Designing a Minibinder for a DinB-like Domain-Containing Protein

The target is a DinB-like domain-containing protein from Bacteroidota.

Target sequence: MAKPDLSSIPDFYKNYVRNVQEEDLIPALINNGNLTIDLIKSIPEASGNYRYAAGKWSIKEVLAHMIDAERIFAYRALRFARNDKTALHGFEENDYAPESNAENRKLYKILDEYNNVRASTVDLFSSLSEEMLNRTGTANGNEMSVYAIGFVIAGHDAHHRKVLNERYLSS

Starting binder sequence: DEDLEMMIVEVRIILRSLKYLILMTANGSGEDKEAYEIYEKAYRALQQMLEELERMLRMAERSQ

Predicted complex (target, then binder):
């Protein structure tokens, strides 16, 4: 199934989908996951709590956010795939990141969690029929297909890898 | 025991990579069948290694 047309994506998700180079969903999830694993492996443990400016997340908090967002997106995808039409709430990421306890975790533990969550995401999307992938639902006031959520997961990863490389690791 | 824990994480990452390769070759052409069998065999061997590493970690923790 081809990458969704941007006109069918809510505006604030469009940049995430635009970040995804792959045209097929499962390769998009796998390849972007591998790039994120490689990036995390490249980060020295001593850098984990670095913030590039006051009020900004640490590297570990950015990684925790990526994992949190993936779980929430996957949860939405699951419910929509089960034909559950309940409108789902959003979450406030700026409230979640400082509550993650990321500062007390070793990077290799965060990496282990990321790896497990992405494997679960790939399993979920791989289990779905084409008909299920086309189902839609509403979260945080935005209607999206299951299929589009998968590309948002991959593109959200790409977005945060760019932020890490440009703002945290560019020295 | 941090070294043992880090080794366990690395083996899990390799297992996930093999799982993806198995997934991508399971529905492939006949050419993919030989690759699938190699990846499947490697996956089983590393799964056994992971089980042994996890047992070693539990034994080290009981020694406390």
């Amino acid at each position: 199934m081809a990458k969704p047309d941007l006109s069918s994506i809510p505006d604030f998700y469009k940049n995430y989908v635009r970040n995804v180079q792959e045209e097929d969903l499962i390769p998009a999830l796998i390849n972007n996951g591998n790039l994120t694993i490689d990036l995390i492996k490249s980060i020295p443990e001593a850098s984990g709590n670095y913030r590039y400016a006051a009020g900004k997340w640490s590297i570990k908090e950015v990684l925790a956010h990526m994992i949190d967002a993936e779980r929430i997106f996957a949860y939405r995808a699951l419910r929509f795939a089960r034909n559950d039409k309940t409108a789902l709430h959003g979450f406030e990421e700026n409230d979640y990141a400082p509550e993650s306890n990321a500062e007390n975790r070793k990077l290799y533990k965060i990496l282990d969690e990321y790896n497990n969550v992405r494997a679960s995401t790939v399993d979920l999307f791989s289990s779905l029929s084409e008909e299920m992938l086309n189902r839609t639902g509403t979260a945080n006031g935005n209607e999206m297909s299951v299929y589009a959520i998968g590309f948002v997961i991959a593109g959200h990863d790409a977005h945060h890898r760019k932020v890490l490389n440009e703002r945290y690791l560019s020295s | 025991d941090e070294d043992l824990e880090m080794m366990i994480v690395e083996v899990r990452i390799i297992l996930r990579s093999l799982k993806y390769l198995i997934l991508m070759t399971a529905n492939g052409s006949g050419e993919d069948k030989e690759a699938y069998e190699i990846y499947e065999k490697a996956y089983r061997a590393l799964q056994q290694m992971l089980e042994e590493l996890e047992r070693m970690l539990r034994m080290a923790e009981r020694s406390q």

Every structure here, and every gain, loss or lack of change in binding, is computed rather than measured.

The first trial changes the binder's Tyr20 to Asp. The tyrosine, on the first helix, rests against the target's Ile30 and Val122. The Asp20 variant is predicted to be better able to bind, and it becomes the best design so far. Aspartate keeps the contact with Ile30 and gives up Val122, while the binder's Leu23 and Met24 now reach the target's Ser126 and Ile30, respectively. Removing the bulky ring may let this end of the helix settle closer.

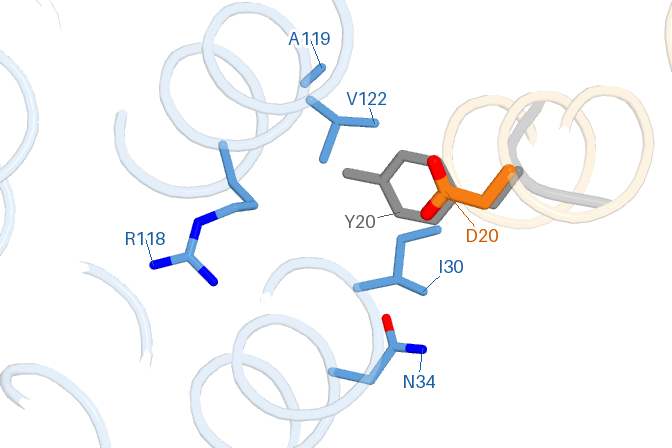
Tyr20 to Asp near the target's Ile30 and Val122, with the old side chain in gray, the new one in orange and target residues in blue. In every panel, a dashed line is a polar contact in that particular model; the text counts only contacts that most of the models share.

The second trial changes the binder's Arg12, which forms a salt bridge with the target's Asp112, to Met. Under this edit, the interface is expected to become much weaker, and Arg12 stays. The variant cannot be placed on the target with confidence. Methionine is long but uncharged, so the likely cause is the loss of a charge pair that helps position the helix.

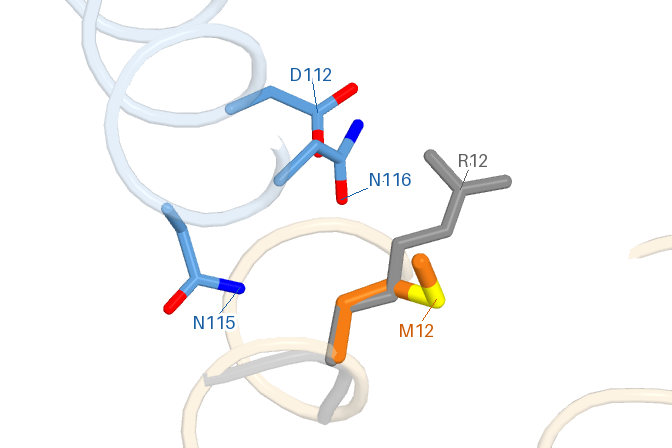
Arg12 to Met, with the target's Asp112, Asn115 and Asn116.

The third trial changes the binder's Asp20, which lies against the target's Ile30, to Ser. The predicted change in binding is a decrease, so Asp20 is kept. Serine still touches Ile30, but the binder's Met24 no longer does. Shrinking this side chain evidently helps only so far, and serine may be too small to support the packing around it.

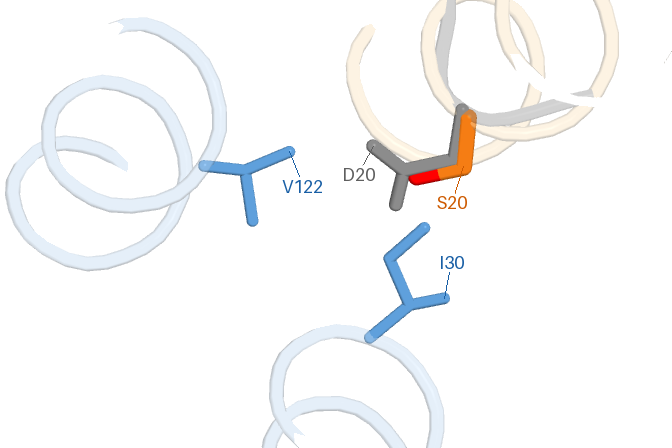
Asp20 to Ser, with the target's Ile30 and Val122.

The fourth trial changes the binder's Val9 to Met. The valine sits against the target's Leu111 and Asp112. The variant is predicted to be less able to bind and is set aside. Methionine touches the same residues, and the binder's Arg12 even gains a backbone hydrogen bond with the target's Asn115, so the contacts do not explain the decline. A compact side chain may simply fit better than a long, flexible one.

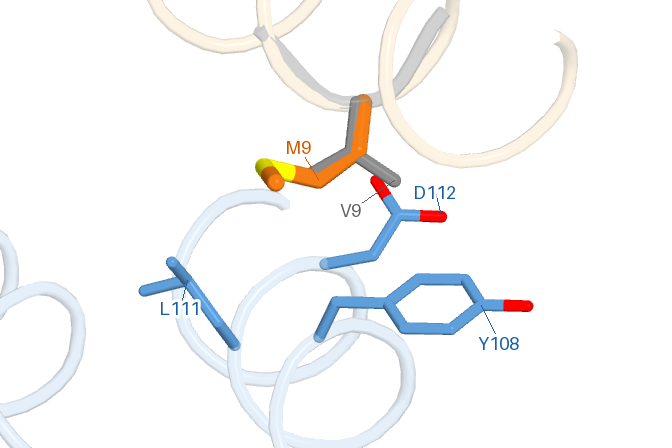
Val9 to Met, with the target's Tyr108, Leu111 and Asp112.

The fifth trial changes the binder's Glu5 to Lys and Ile13 to Trp. Glu5 packs against and hydrogen-bonds to the target's Tyr108 and pairs with its Lys109, while Ile13 nestles among the target's Ile37, Leu111 and Asn115. Under these edits, the modelled interface becomes much weaker, and neither is kept. No reliable bound arrangement emerges. Lys5 could repel Lys109 and tryptophan could overfill the space that isoleucine occupies, but the effects cannot be separated.

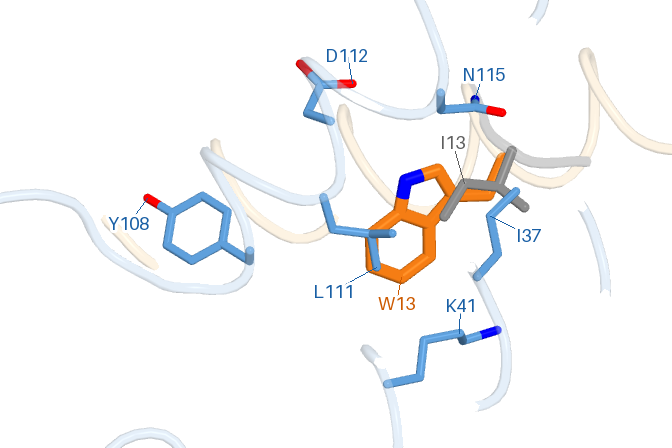
Ile13 to Trp, with the target's Ile37, Leu111 and Asn115 among the residues drawn.

The sixth trial changes the binder's Val9 to Lys and Ile13 to Leu. Both original residues touch the target's Leu111, with Val9 also meeting Asp112 and Ile13 meeting Ile37 and Asn115. The computed effect on binding is a large decrease, and the pair is dropped. Where this variant would sit is uncertain. Lysine brings length and charge to a partly hydrophobic spot, and leucine branches differently from isoleucine, so either might spoil the fit.

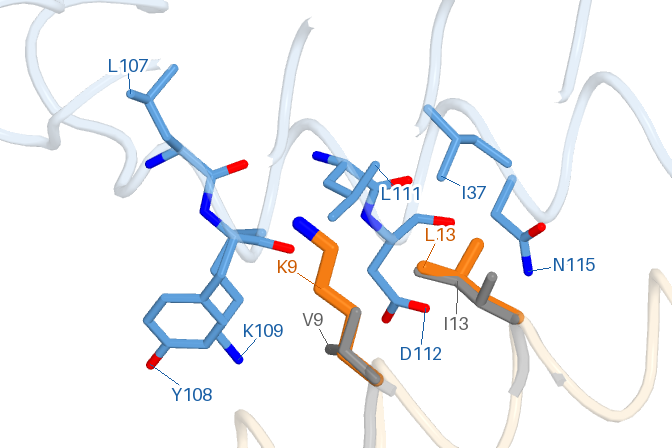
Val9 to Lys and Ile13 to Leu, laid onto the earlier design's pose near the target's Ile37, Leu111 and Asp112.

The seventh trial changes the binder's Leu23, which touches the target's Ser126, to Arg. The variant is predicted to be about as able to bind as the best design so far, which keeps Leu23. Arginine forms a salt bridge with the target's Asp123, but the binder's Met24 loses its contact with the target's Ile30. The gain and the loss may cancel.

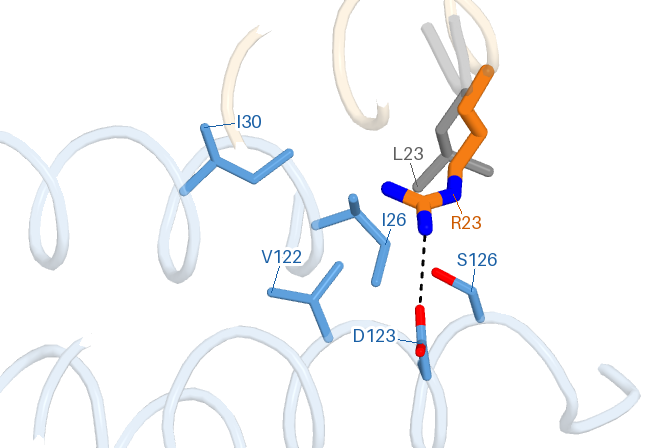
Leu23 to Arg, with the target's Val122, Asp123 and Ser126 among the residues drawn.

The eighth trial changes the binder's Arg16 to Asn and Asp20 to Asn. Arg16 hydrogen-bonds to the target's Asn34 and Asn115 and lies along Asn115 and Ala119, while Asp20 touches the target's Ile30. Under these edits, the interface is expected to become stronger, and both are carried forward. Asn16 retains the hydrogen bond to Asn115 and the packing against Ala119, and Asn20 still meets Ile30. Neutral amides may suit this largely uncharged patch because they cost less to bury than charges do, though neither edit can be credited alone.

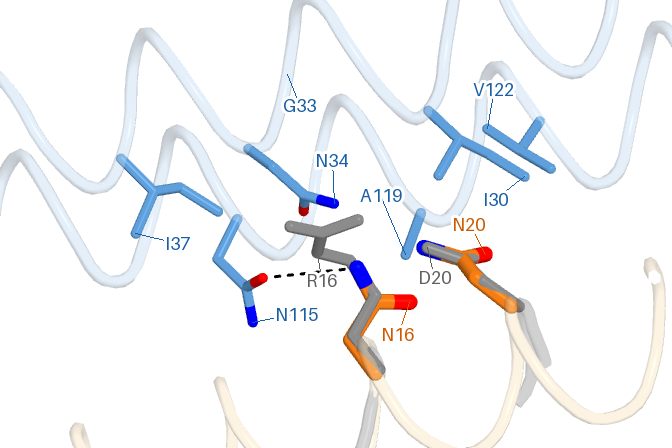
Arg16 to Asn and Asp20 to Asn, near the target's Ile30, Asn34, Asn115 and Ala119.

The ninth trial changes the binder's Lys19, the salt-bridge partner of the target's Asp123, to Leu. The predicted change in binding is a decrease, and Lys19 remains. Leucine finds no lasting contact with the target, and the distant bridge between the binder's Glu5 and the target's Lys109 also disappears. The charge at position 19 probably helps hold the whole helix in place.

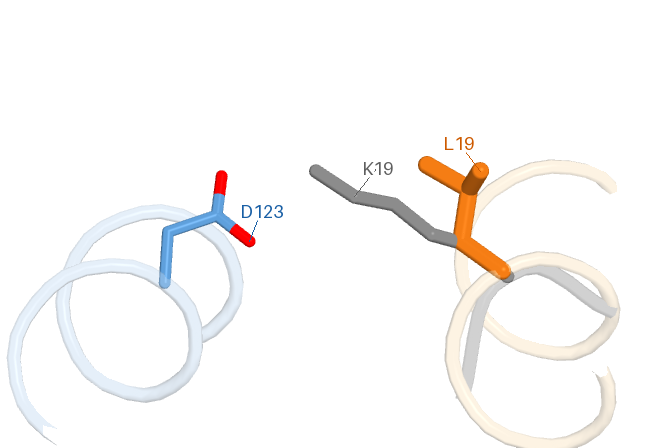
Lys19 to Leu, with the target's Asp123.

The tenth trial changes the binder's Arg12 to Lys and Ile13 to Trp. Arg12 pairs with the target's Asp112, and Ile13 fits against its Ile37, Leu111 and Asn115. The variant is predicted to be far less able to bind and is discarded. Its position on the target is unresolved. Lysine preserves the charge but lacks arginine's broad hydrogen-bonding group. Tryptophan is a suspect too, since it also appeared in the fifth trial, but neither edit is tested by itself.

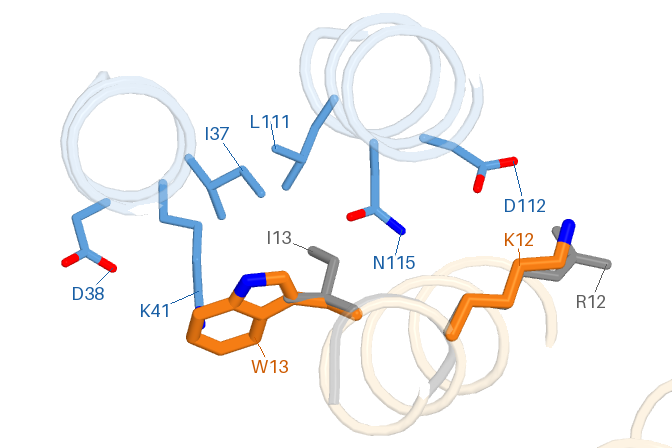
Arg12 to Lys and Ile13 to Trp, near the target's Ile37, Leu111, Asp112 and Asn115.

The eleventh trial changes the binder's Ile22 to Met. This residue is on the first helix but has no persistent contact with the target. Under this edit, the modelled interface becomes stronger, and Met22 joins the best design so far. Methionine does not engage the target either, so the contacts offer no explanation. The effect could be indirect, since methionine generally favors a helix more than isoleucine does.

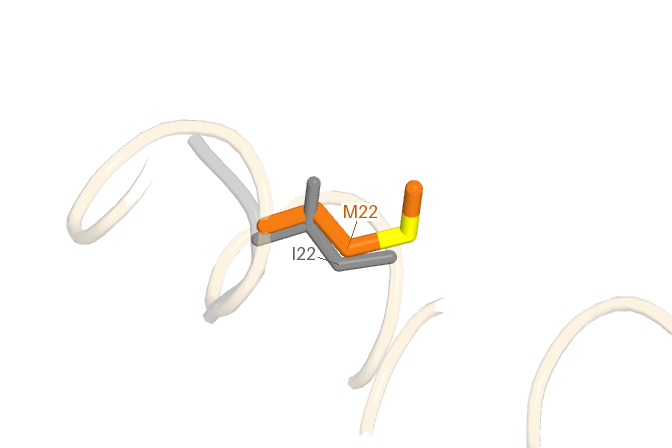
Ile22 to Met, with no target residue close enough to be drawn.

The twelfth trial changes the binder's Glu2 to Asp, Ile13 to Thr and Lys19 to Tyr. Glu2 pairs with the target's Lys106 and touches its Tyr108, Ile13 rests on its Ile37, Leu111 and Asn115, and Lys19 pairs with its Asp123. The computed effect on binding is a large decrease, and all three edits are dropped. No dependable placement is found. Aspartate shortens the reach, threonine adds polarity to a hydrophobic contact, and tyrosine removes a charge, and any of these could contribute.

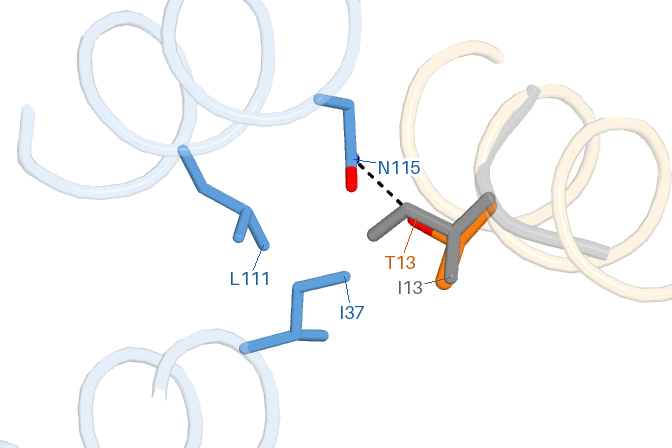
Ile13 to Thr, with the target's Ile37, Leu111 and Asn115.

The thirteenth trial changes the binder's Ser17 to Arg and Leu23 to Arg. Ser17 has no regular partner on the target, and Leu23 touches the target's Ser126. The variant is predicted to be about equally able to bind, so it is not adopted. Arg17 forms a salt bridge with the target's Asp38. Arg23 pairs with the target's Asp123, hydrogen-bonds to Ser126 and lies against Val122, while the binder's Asn16 loses the target's Ala119. The new polar contacts may only just repay the cost of shedding water and fixing long side chains in place.

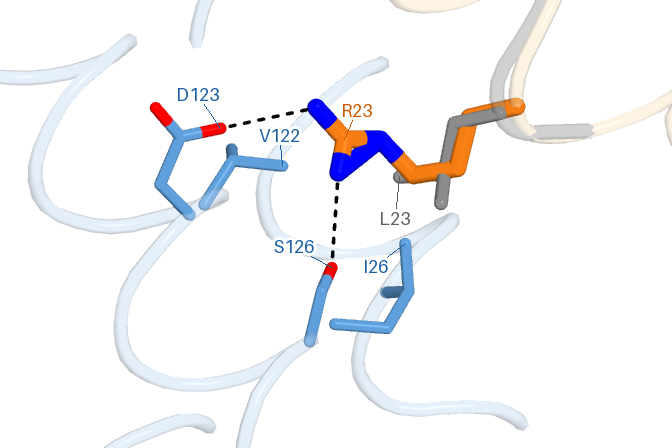
Leu23 to Arg, with the target's Ile26, Val122, Asp123 and Ser126.

The fourteenth trial changes only the binder's Leu23 to Arg, again replacing the residue that meets the target's Ser126. Under this edit, the interface is expected to become neither stronger nor weaker, and Leu23 stays. Arginine bonds with the target's Asp123 and Ser126, but the binder's Met24 comes away from the target's Ile30. This looks like the same exchange of packing for polar contacts seen in the seventh trial.

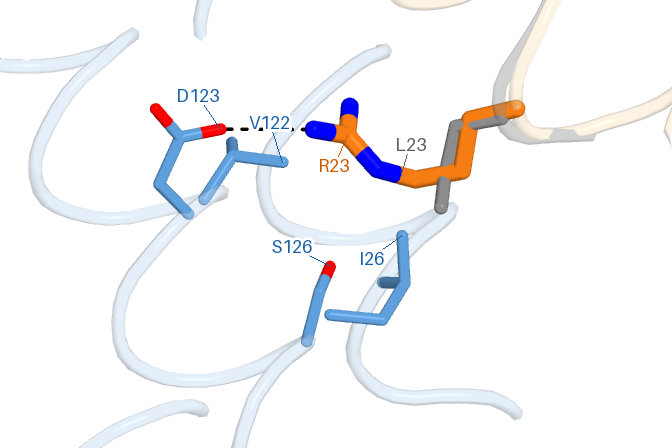
The single edit Leu23 to Arg, near the target's Asp123 and Ser126.

The fifteenth trial changes the binder's Met6 to Arg, Ser17 to Arg and Met59 to Glu. Met6 lies against the target's Tyr108, whereas Ser17 and, on the second helix, Met59 have no stable target contacts. The predicted change in binding is an increase, and all three edits are carried forward. Arg6 stays against Tyr108, an aromatic partner that suits arginine's flat, charged end. Arg17 pairs with the target's Asp38, and Glu59 remains out of contact. The new bridge may help, but it also formed in the thirteenth trial without a net gain, so the credit belongs to the set.

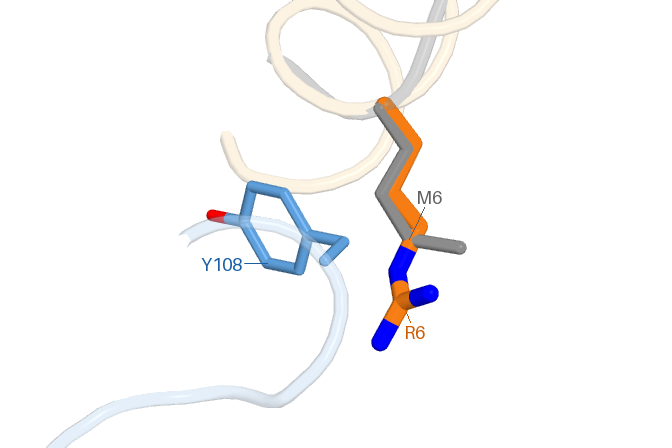
Met6 to Arg, with the target's Tyr108.

The sixteenth trial changes the binder's Arg17 to Asn, Asn20 to Val and Leu23 to Gln. The old residues meet the target's Asp38, Ile30 and Ser126, respectively. The variant is predicted to be far less able to bind and is not kept. Asn17 only grazes the target's Asn34 and Gln23 only brushes its Asp123, although Val20 still touches Ile30. The binder's Met24 loses the target's Pro27 and Ile30, and its Arg12 loses a backbone hydrogen bond with the target's Asn115. Together the edits seem to loosen much of the helix.

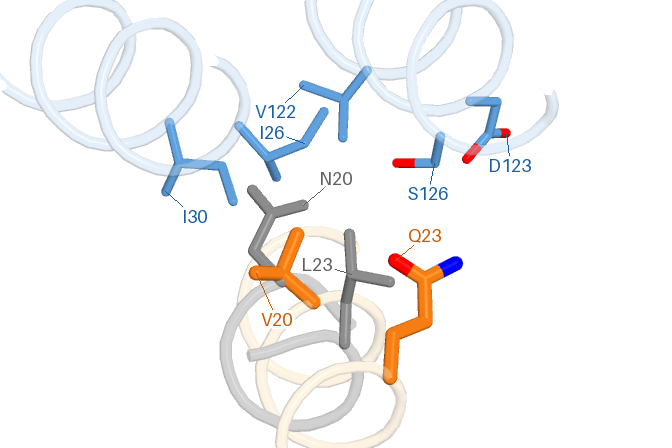
Asn20 to Val and Leu23 to Gln, near the target's Ile30, Asp123 and Ser126.

The seventeenth trial changes the binder's Leu23 to Arg in the design that now carries Arg6, Arg17 and Glu59. The leucine still rests on the target's Ser126. Under this edit, the modelled interface stays about as strong, and Leu23 is retained. Arginine engages the target's Val122, Asp123 and Ser126, while the binder's Met24 parts from the target's Pro27 and Ile30. Once more, what one residue gains its neighbor appears to lose.

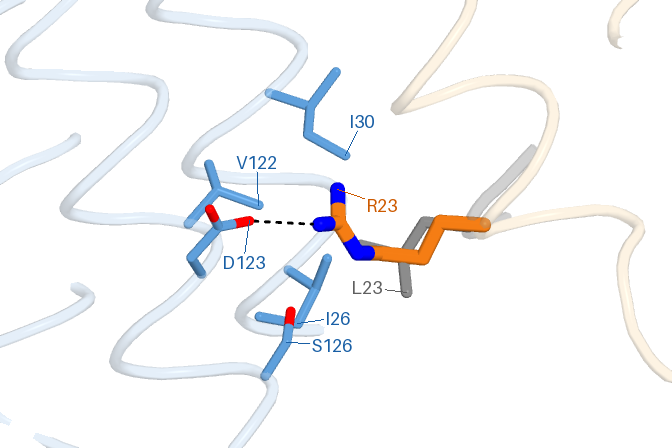
Leu23 to Arg, with the target's Ile30, Val122, Asp123 and Ser126 among the residues drawn.

The eighteenth trial changes the binder's Lys41 to Arg. This lysine is on the second helix and has no sustained contact with the target. The computed change in binding is essentially none, and the lysine is kept. Arginine also stays out of contact, so the edit probably just swaps like charges away from the interface.

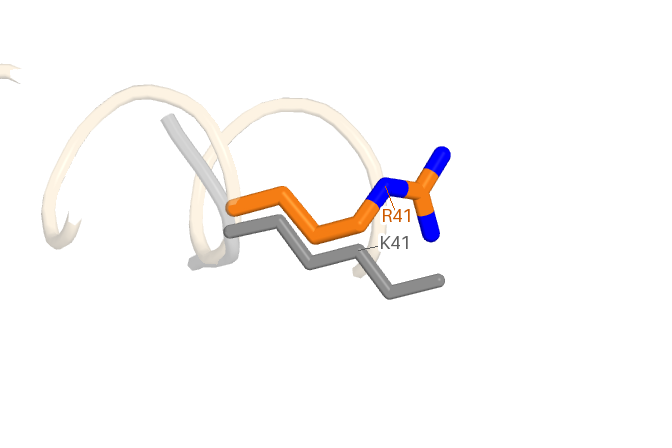
The binder's Lys41 to Arg, with no target residue close enough to be drawn.

The best design overall comes from the fifteenth trial. It differs from the start by Met6 to Arg, Arg16 to Asn, Ser17 to Arg, Tyr20 to Asn, Ile22 to Met and Met59 to Glu. It is predicted to bind far better than the starting design, and its interface is modelled with confidence.

Final binder sequence: DEDLERMIVEVRIILNRLKNLMLMTANGSGEDKEAYEIYEKAYRALQQMLEELERMLREAERSQ

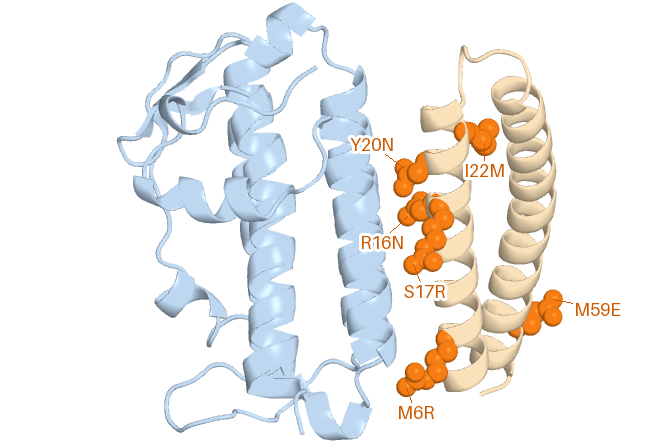
The final complex, with the target in pale blue, the binder in pale orange and the side chains that differ from the start as orange spheres.

The predictions favor a binder that lays one helix along the target's helical surface, with compact hydrophobic side chains at the heart of the contact. The binder's Val9 and Ile13 fill this role around the target's Leu111. Methionine at position 9 lowers predicted binding, and every variant altering Ile13 fares far worse, although always in company with other edits.

Around this center, the predictions favor complementary charges. The binder's Arg12 and Lys19, paired with the target's Asp112 and Asp123, have the clearest support, since a hydrophobic replacement of either is enough to weaken predicted binding. The binder's Glu2, Glu5, Glu10 and Arg17 meet the target's Lys106, Lys109, Lys41 and Asp38, respectively, and its Arg6 lies against the target's Tyr108, though none is tested alone.

Farther along, the favored design has medium-sized polar residues, Asn16 and Asn20, facing the target's Asn115, Ala119 and Ile30. Leu23 and Met24 complete the packing against the target's Ser126, Pro27 and Ile30, and methionine is preferred at position 22 despite making no steady contact. The predictions argue against a bulky tyrosine or a tiny serine at position 20, against disturbing Val9 and Ile13, and against removing the charges at positions 12 and 19. They also give no reward for the salt bridge of Arg23, which each time comes with a loss of packing nearby.